The target was a 2Fe-2S Rieske-type ferredoxin from Methanocella.

Target sequence: MVYTKVAKTADIQPGTIKGFVIDGKKIAVANVDGQFFSIEDSCPHQKQPLSQGMMMGNVVMCLYHGYRVDLTTGESLNTANERVKTYPAKVEGDDILIDV

Starting minibinder: QNPHSPVYYREVMKFLRENTVRELEMLLRQAKRKYRENEEYREAYLPLIEIIEGYIEYLYRTGAYYYYNQ

Modelled complex:
């Protein structure tokens, strides 16, 4: 298990999502009501960044196709049994850390 | 897919319908901010902004906002 600092908590406000490249991987980090969740920053069908989509509650919608993902589980809301990869996230002090 | 396609509109509406009017207004602010700040993806936000504005207007005009604002 290797946690990498990706941002300060203040950098990702509640209800927002930001994209990062960590160790060559595209990762989206979202603040869902004060909790941080991290998923692969790529829509499964077209590789479009989910971080550029629209977020409300625990849902992010891809900008180009309306593909929707639950940020807390990585599960697709469009297609049963489809998921994007998730990464464990935690906060230490003011730092957001991701197990990539 | 093209952001202007009927399929795109239908999928976007599935997302928007899950939101209260207040949440839709927050989404509109989010989309306008992303349009302003994100030059690379800017053109994709415009049709989305139009859809959100139209849906909010529809809810207010028809009185449906009361049902969805709960």
């Amino acid at each position: 298990m290797v946690y990498t600092k990706v941002a300060k908590t203040a950098d990702i406000q509640p209800g927002t999502i930001k994209g990062f490249v960590i160790d060559g991987k595209k990762i989206a980090v979202a603040n869902v009501d004060g909790q941080f969740f991290s998923i692969e920053d790529s829509c499964p069908h077209q590789k479009q960044p989910l971080s550029q989509g629209m977020m409300m509650g625990n849902v992010v919608m891809c900008l180009y196709h309306g593909y929707r993902v639950d940020l807390t589980t990585g599960e697709s809301l469009n297609t049963a049994n489809e998921r994007v990869k998730t990464y464990p996230a935690k906060v230490e002090g003011d730092d957001i850390l991701i197990d990539v | 897919q093209n952001p202007h396609s009927p399929v795109y509109y239908r999928e976007v509406m599935k997302f928007l319908r899950e939101n209260t009017v207040r949440e839709l207004e927050m989404l509109l602010r989010q989309a306008k901010r992303k349009y302003r700040e994100n030059e690379e993806y800017r053109e994709a936000y415009l049709p989305l902004i139009e859809i959100i504005e139209g849906y909010i207007e529809y809810l207010y005009r028809t009185g449906a906002y009361y049902y969805y604002n709960q």

All structures and binding outcomes here were computed, and none has been checked by experiment.

In the first trial, Q1F/E11W/L27M lowered predicted binding. In the binder's first helix, Trp11 reached beyond the target's Gly66 to His45, His65 and Tyr67, while Met27 kept the leucine's contacts. But the binder's N-terminal residue lost its backbone hydrogen bond to target His65, and its Phe15 left target Met54. The broader footprint apparently did not compensate, and the starting design remained the parent.

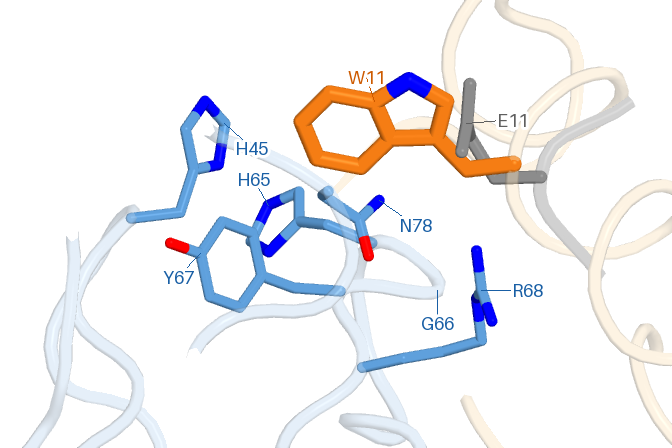
E11W beside target His45, His65, Gly66 and Tyr67, with the old side chain gray, the new one orange and target residues blue. Dashes in these pictures mark polar contacts in a single prediction; the text goes by what most predictions agree on, which may be fewer bonds.

When the binder took on F15E, its modelled engagement was severely impaired. Phe15, in helix 1, had lain against the target's Met54, Met56, Val59, Met61 and Arg68. Glutamate formed a salt bridge with Arg68 and a hydrogen bond to target Asn78, but gave up Met54, Met56 and Val59. Those polar gains were probably poor payment for uncovering a hydrophobic patch.

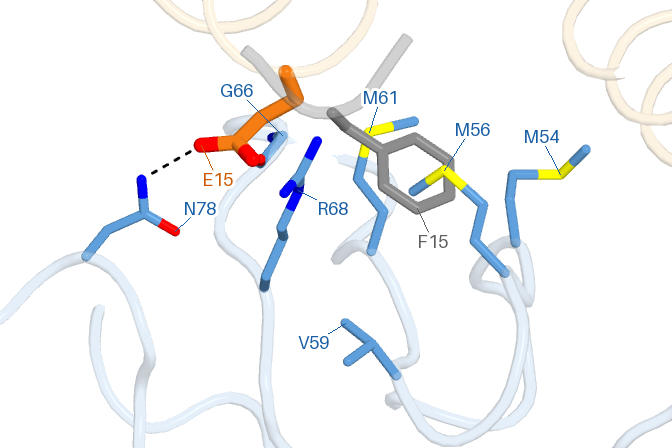
F15E with target Met54, Met56, Val59, Met61, Arg68 and Asn78.

The next trial flagged E11R/Y41H/P47V as a likely affinity gain. Arg11 hydrogen-bonded to the target's Tyr67 and His65 backbone, where glutamate had only rested against Gly66. His41, in the loop before helix 3, traded target Pro49 for Leu63 and added a hydrogen bond to Tyr64. Val47 made no lasting contact, but binder Tyr8 gained a bond to the Leu63 backbone. The new hydrogen bonds plausibly helped, though no single replacement could be credited. This became the parent.

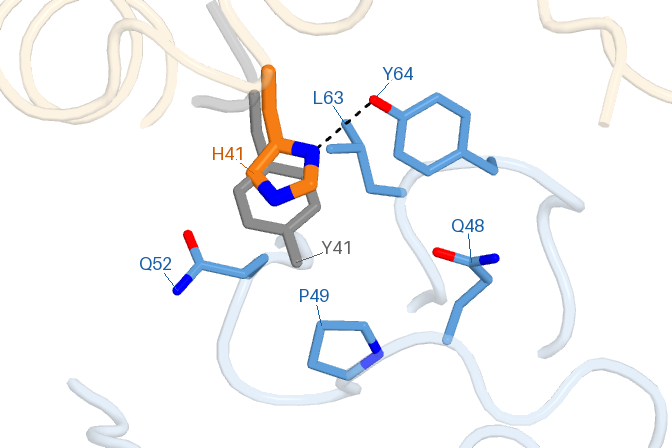
Y41H among target Pro49, Gln52, Leu63 and Tyr64.

Taken alone, Q30E was predicted to bind less tightly than the parent. Gln30, in helix 2, had touched target Met54 and hydrogen-bonded to the backbone of Met55. Glutamate kept the contact but lost the bond, probably because a carboxylate cannot donate to a backbone carbonyl as an amide can.

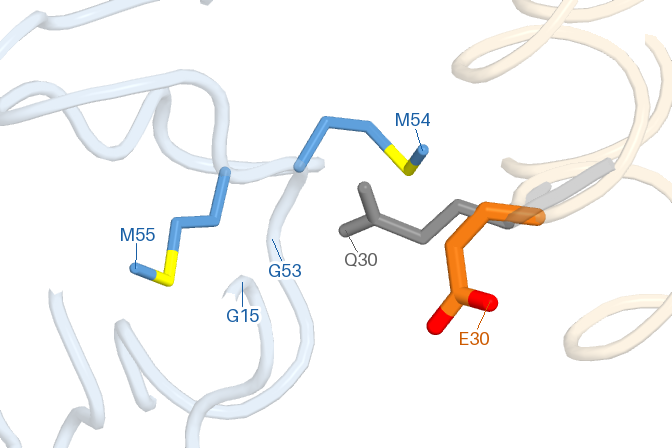
Q30E next to target Met54 and Met55.

With F15Y/N19R/K34Y introduced, computed affinity fell sharply, and the binder could not be placed reliably. In the parent, Phe15 had covered the hydrophobic patch, Asn19 had grazed target Met56, and Lys34 had bonded to the target's Ser51 backbone. Adding a hydroxyl at the patch or removing the lysine might have hurt, but there were no new contacts to judge from.

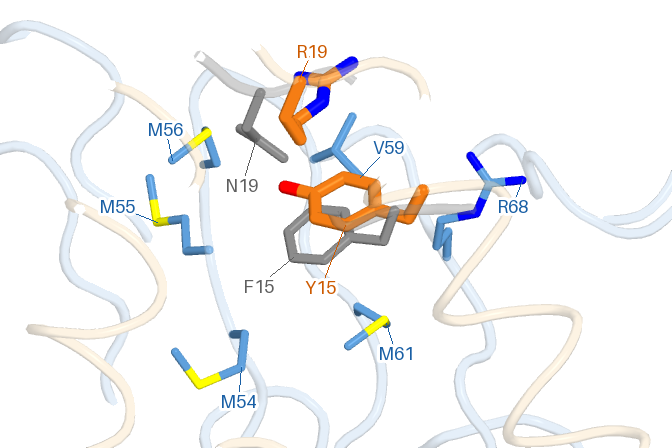
F15Y and N19R near target Met56, Val59, Met61 and Arg68.

In the models, R11G/E18D/Y45L appeared to compromise binding badly. Gly11 lost the arginine's hydrogen bonds, and the shorter Asp18 lost the salt bridge to target Arg68. In helix 3, Leu45 still met target Leu63 but could not reproduce the tyrosine's bonds to the Gln52 side chain and backbone. Each replacement removed a polar link, and glycine may also have weakened helix 1.

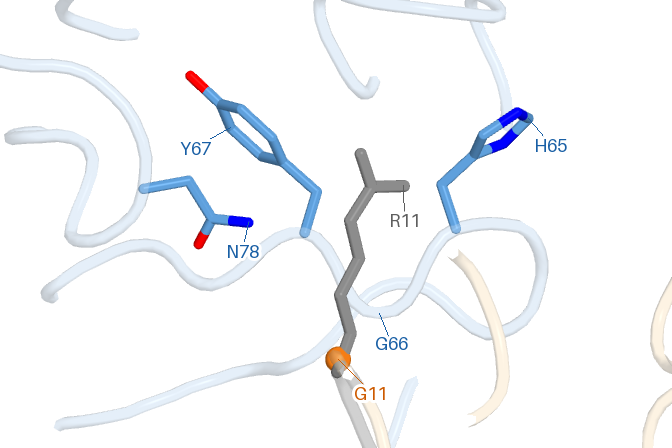
R11G opposite target His65, Gly66 and Tyr67.

Making R11T/E23M/A31V sent predicted binding far down. Thr11 kept the bond to the target's His65 backbone but no longer reached Tyr67. In helix 2, Met23 and Val31 retained their predecessors' partners, target Met56 and Met54. However, binder Gln30 and Tyr45 both came off Met54, so the branched valine may have crowded that spot.

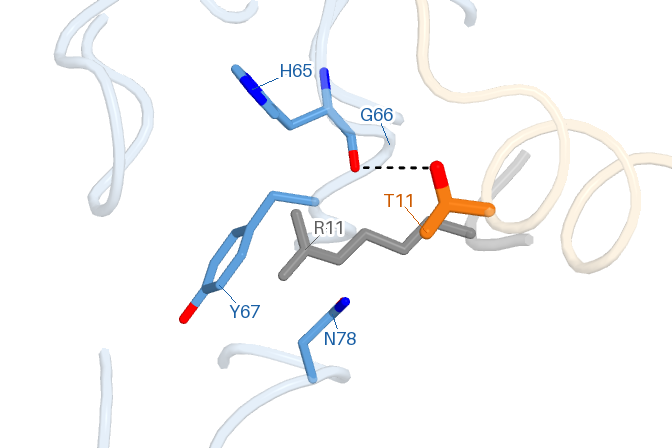
R11T opposite target His65, Gly66 and Tyr67.

When the binder took on P3I, its predicted engagement was enhanced. Pro3, in the N-terminal loop, had only brushed target Tyr64, whereas isoleucine settled against it. Elsewhere, target Met54 gained binder Leu27 and lost Tyr45. Better nonpolar cover for the Tyr64 ring was the likeliest reason for the gain, and this variant became the parent.

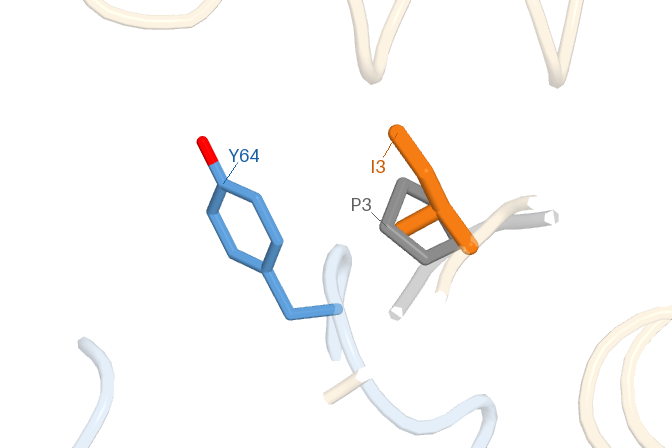
P3I beside target Tyr64.

F15E/E23F/N38D was flagged for a large predicted affinity loss, with no dependable binding pose. Binder Glu23 had rested on target Met56, and Asn38 had just reached target Gln52. Since F15E had been very damaging by itself, a charge on the hydrophobic patch could have sufficed, leaving the other replacements unjudged.

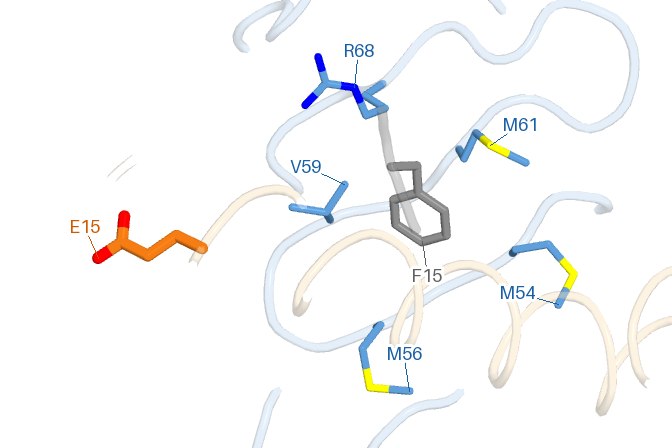
F15E, laid onto the parent's pose, with target Met54, Val59, Met61 and Arg68.

The M26F/K34E/E40D variant was expected to bind much less tightly than the parent. Phe26 made fuller contact with target Met56, and Asp40 stayed marginal to target Tyr64. Glu34 lost the lysine's bond to the target's Ser51 backbone, while binder Gln30 lost its hold on Met54 and Met55. Helix 2 thus shed its backbone anchors, which probably outweighed the added ring.

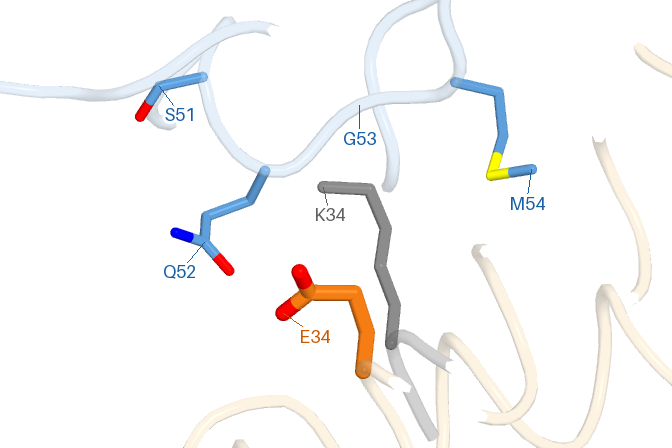
K34E near target Ser51, Gln52 and Met54.

With Q1M/I3A/N19S introduced, modelled affinity dropped steeply. Gln1 had made backbone hydrogen bonds with target Tyr64 and His65, but Met1 made no stable contact, and Ala3 scarcely reached Tyr64. Ser19 picked up target Met56. The N-terminus had largely let go, consistent with the benefit of isoleucine at position 3.

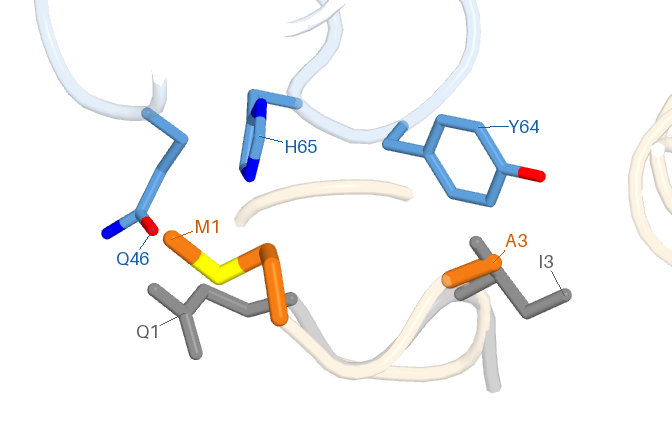
Q1M and I3A near target Gln46, Tyr64 and His65.

Q1T/Y8A/V12K appeared to compromise predicted binding heavily. Thr1 and Ala8 both lost touch with the target, removing the N-terminal bonds, Tyr8's bond to the Leu63 backbone and its ring contacts with Tyr64 and His65. Lys12 lay against target His65 instead of Met61, a hydrophobic partner presumably better suited to valine. Binder Arg11 also lost its backbone partner.

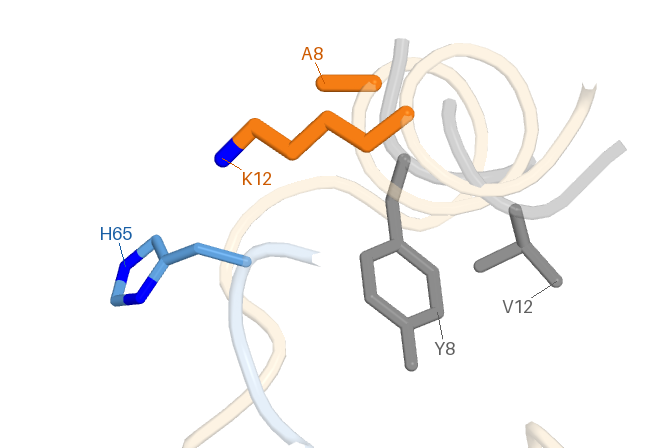
Y8A and V12K with target His65, the old binder laid onto the new pose.

Making L48I left predicted binding about where it was. Leu48, in helix 3, had touched the target's Met54, Met61 and Leu63, while isoleucine kept only Met54. A similar aliphatic side chain seemed sufficient despite the lost contacts. The parent was retained.

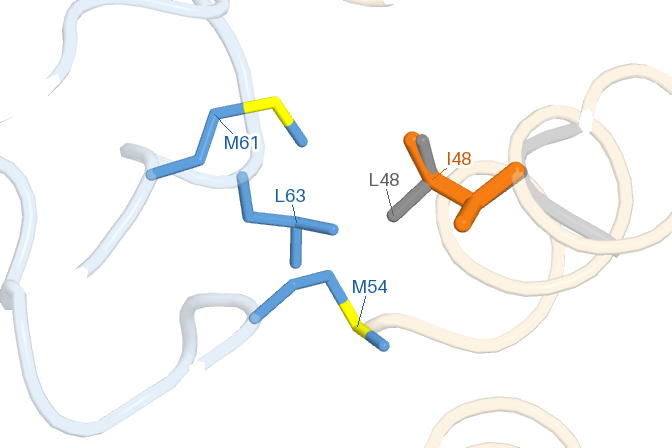
L48I facing target Met54, Met61 and Leu63.

When the binder took on N2D, its computed engagement was essentially preserved. Neither residue at this loop position made lasting contact with the target, so the new charge probably had little to disturb. The parent again stayed.

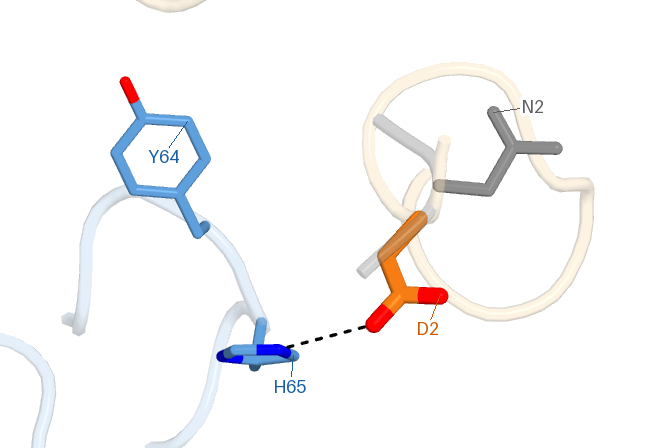
N2D with target Tyr64 and His65.

A31I was flagged for a large loss of predicted affinity. Isoleucine still met target Met54, as alanine had, but binder Gln30 came off that methionine and Leu48 came off target Met61. Together with the earlier valine, this suggested that helix 2 sat too close to Met54 to accept a bulky, branched side chain.

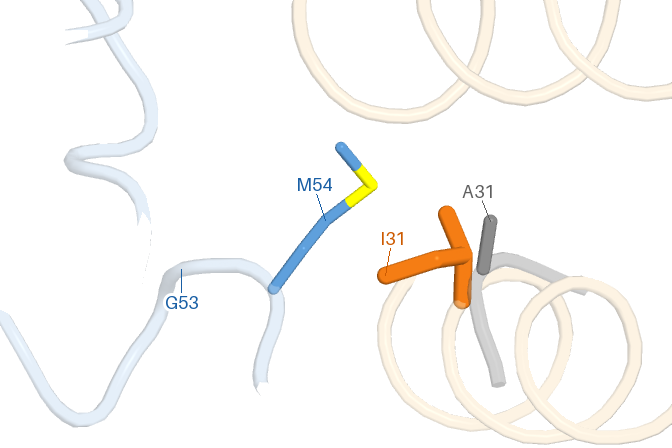
A31I against target Gly53 and Met54.

The R11E/M26L/H41N variant was predicted to bind about as tightly as the parent, which was kept. Glu11 exchanged the target's His65 backbone for a hydrogen bond to Asn78, and Leu26 settled onto target Met56. Asn41 preserved the bond to target Tyr64 and added one to Gln52. Arginine and histidine were therefore replaceable, at least in this combination.

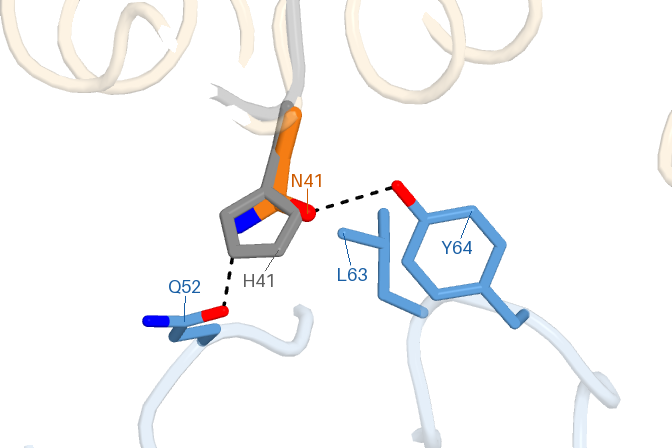
H41N among target Gln52, Leu63 and Tyr64.

With Y8W/L27A/E40R introduced, predicted affinity fell a long way. Trp8 reproduced the tyrosine's contacts with target Leu63, Tyr64 and His65, and Arg40 lost only a marginal one. Ala27 kept target Met56 but lost Met54, and several other binder residues closed in on Met56. Thinner cover over Met54 was a plausible cause, though the tryptophan could not be cleared.

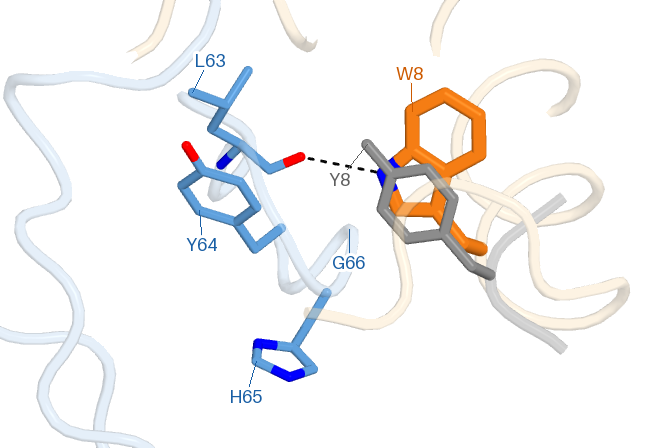
Y8W beside target Leu63, Tyr64 and His65.

In the models, V12L/Y45F/L48G appeared to compromise binding severely, leaving no trustworthy pose. Phe45 lacked the hydroxyl that had bonded to target Gln52, Gly48 had no side chain for the target's Met54, Met61 and Leu63, and Leu12 added bulk where valine had met Met61. Any of these could have contributed.

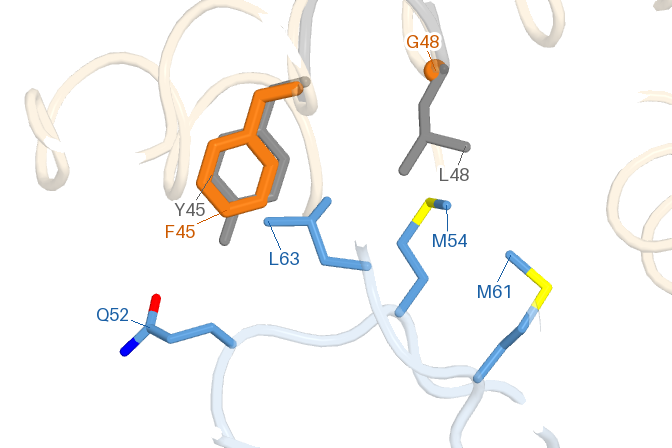
Y45F and L48G near target Gln52, Met54, Met61 and Leu63.

Making Y8W/R11M/F15Y drove predicted binding well down. Trp8 again kept the tyrosine's contacts, while Met11 touched target Gly66 and Asn78 without bonding to the His65 backbone. Tyr15 held target Met61 and Arg68 but lost Met54 and Val59. As with glutamate, a polar tip seemed ill suited to this patch, although tyrosine was never tested alone.

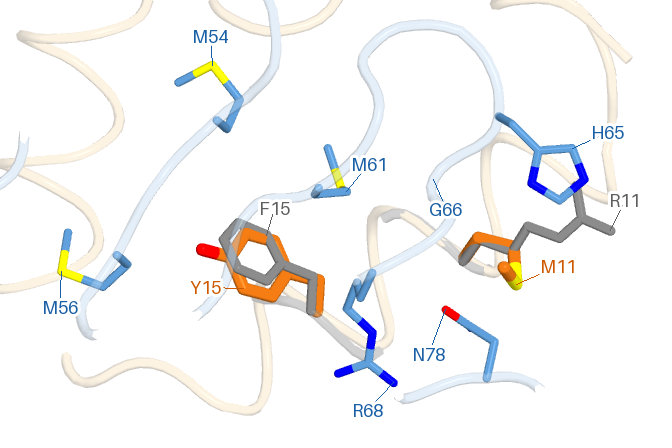
F15Y and R11M with target Met54, Met61, His65, Gly66 and Arg68.

The best design overall carried P3I/E11R/Y41H/P47V. It was predicted to bind far better than the starting design, with a confidently modelled interface.

Final sequence: QNIHSPVYYRRVMKFLRENTVRELEMLLRQAKRKYRENEEHREAYLVLIEIIEGYIEYLYRTGAYYYYNQ

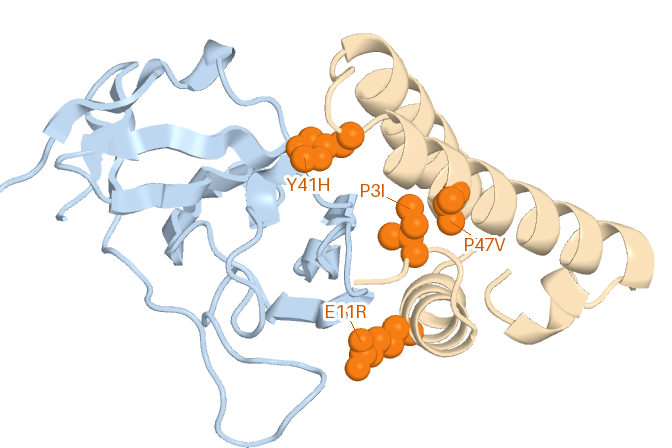
The final complex, with the target pale blue, the binder pale orange and side chains that differ from the start as orange spheres.

The predictions favored close hydrophobic cover of the target's Met54, Met56, Val59, Met61 and Leu63. On the binder, that meant phenylalanine at 15, leucine or isoleucine at 48 and a small alanine at 31, with Val12 and Leu27 supported less directly. Target Tyr64 favored a substantial nonpolar neighbor, isoleucine, at binder position 3.

Around that patch, the predictions favored hydrogen bonds, especially to exposed target backbone. The clearest case was binder Gln30 to Met55, while combined replacements pointed to binder Gln1 at Tyr64 and His65, Tyr8 at Leu63, Lys34 at Ser51 and Tyr45 at Gln52. Binder positions 11 and 41 accepted different hydrogen-bonding side chains, and position 2 tolerated a charge. The models argued against a polar group at 15, branched bulk at 31, an acid at 30 and probably 34, and trimming the side chains that covered the target's methionines or Tyr64.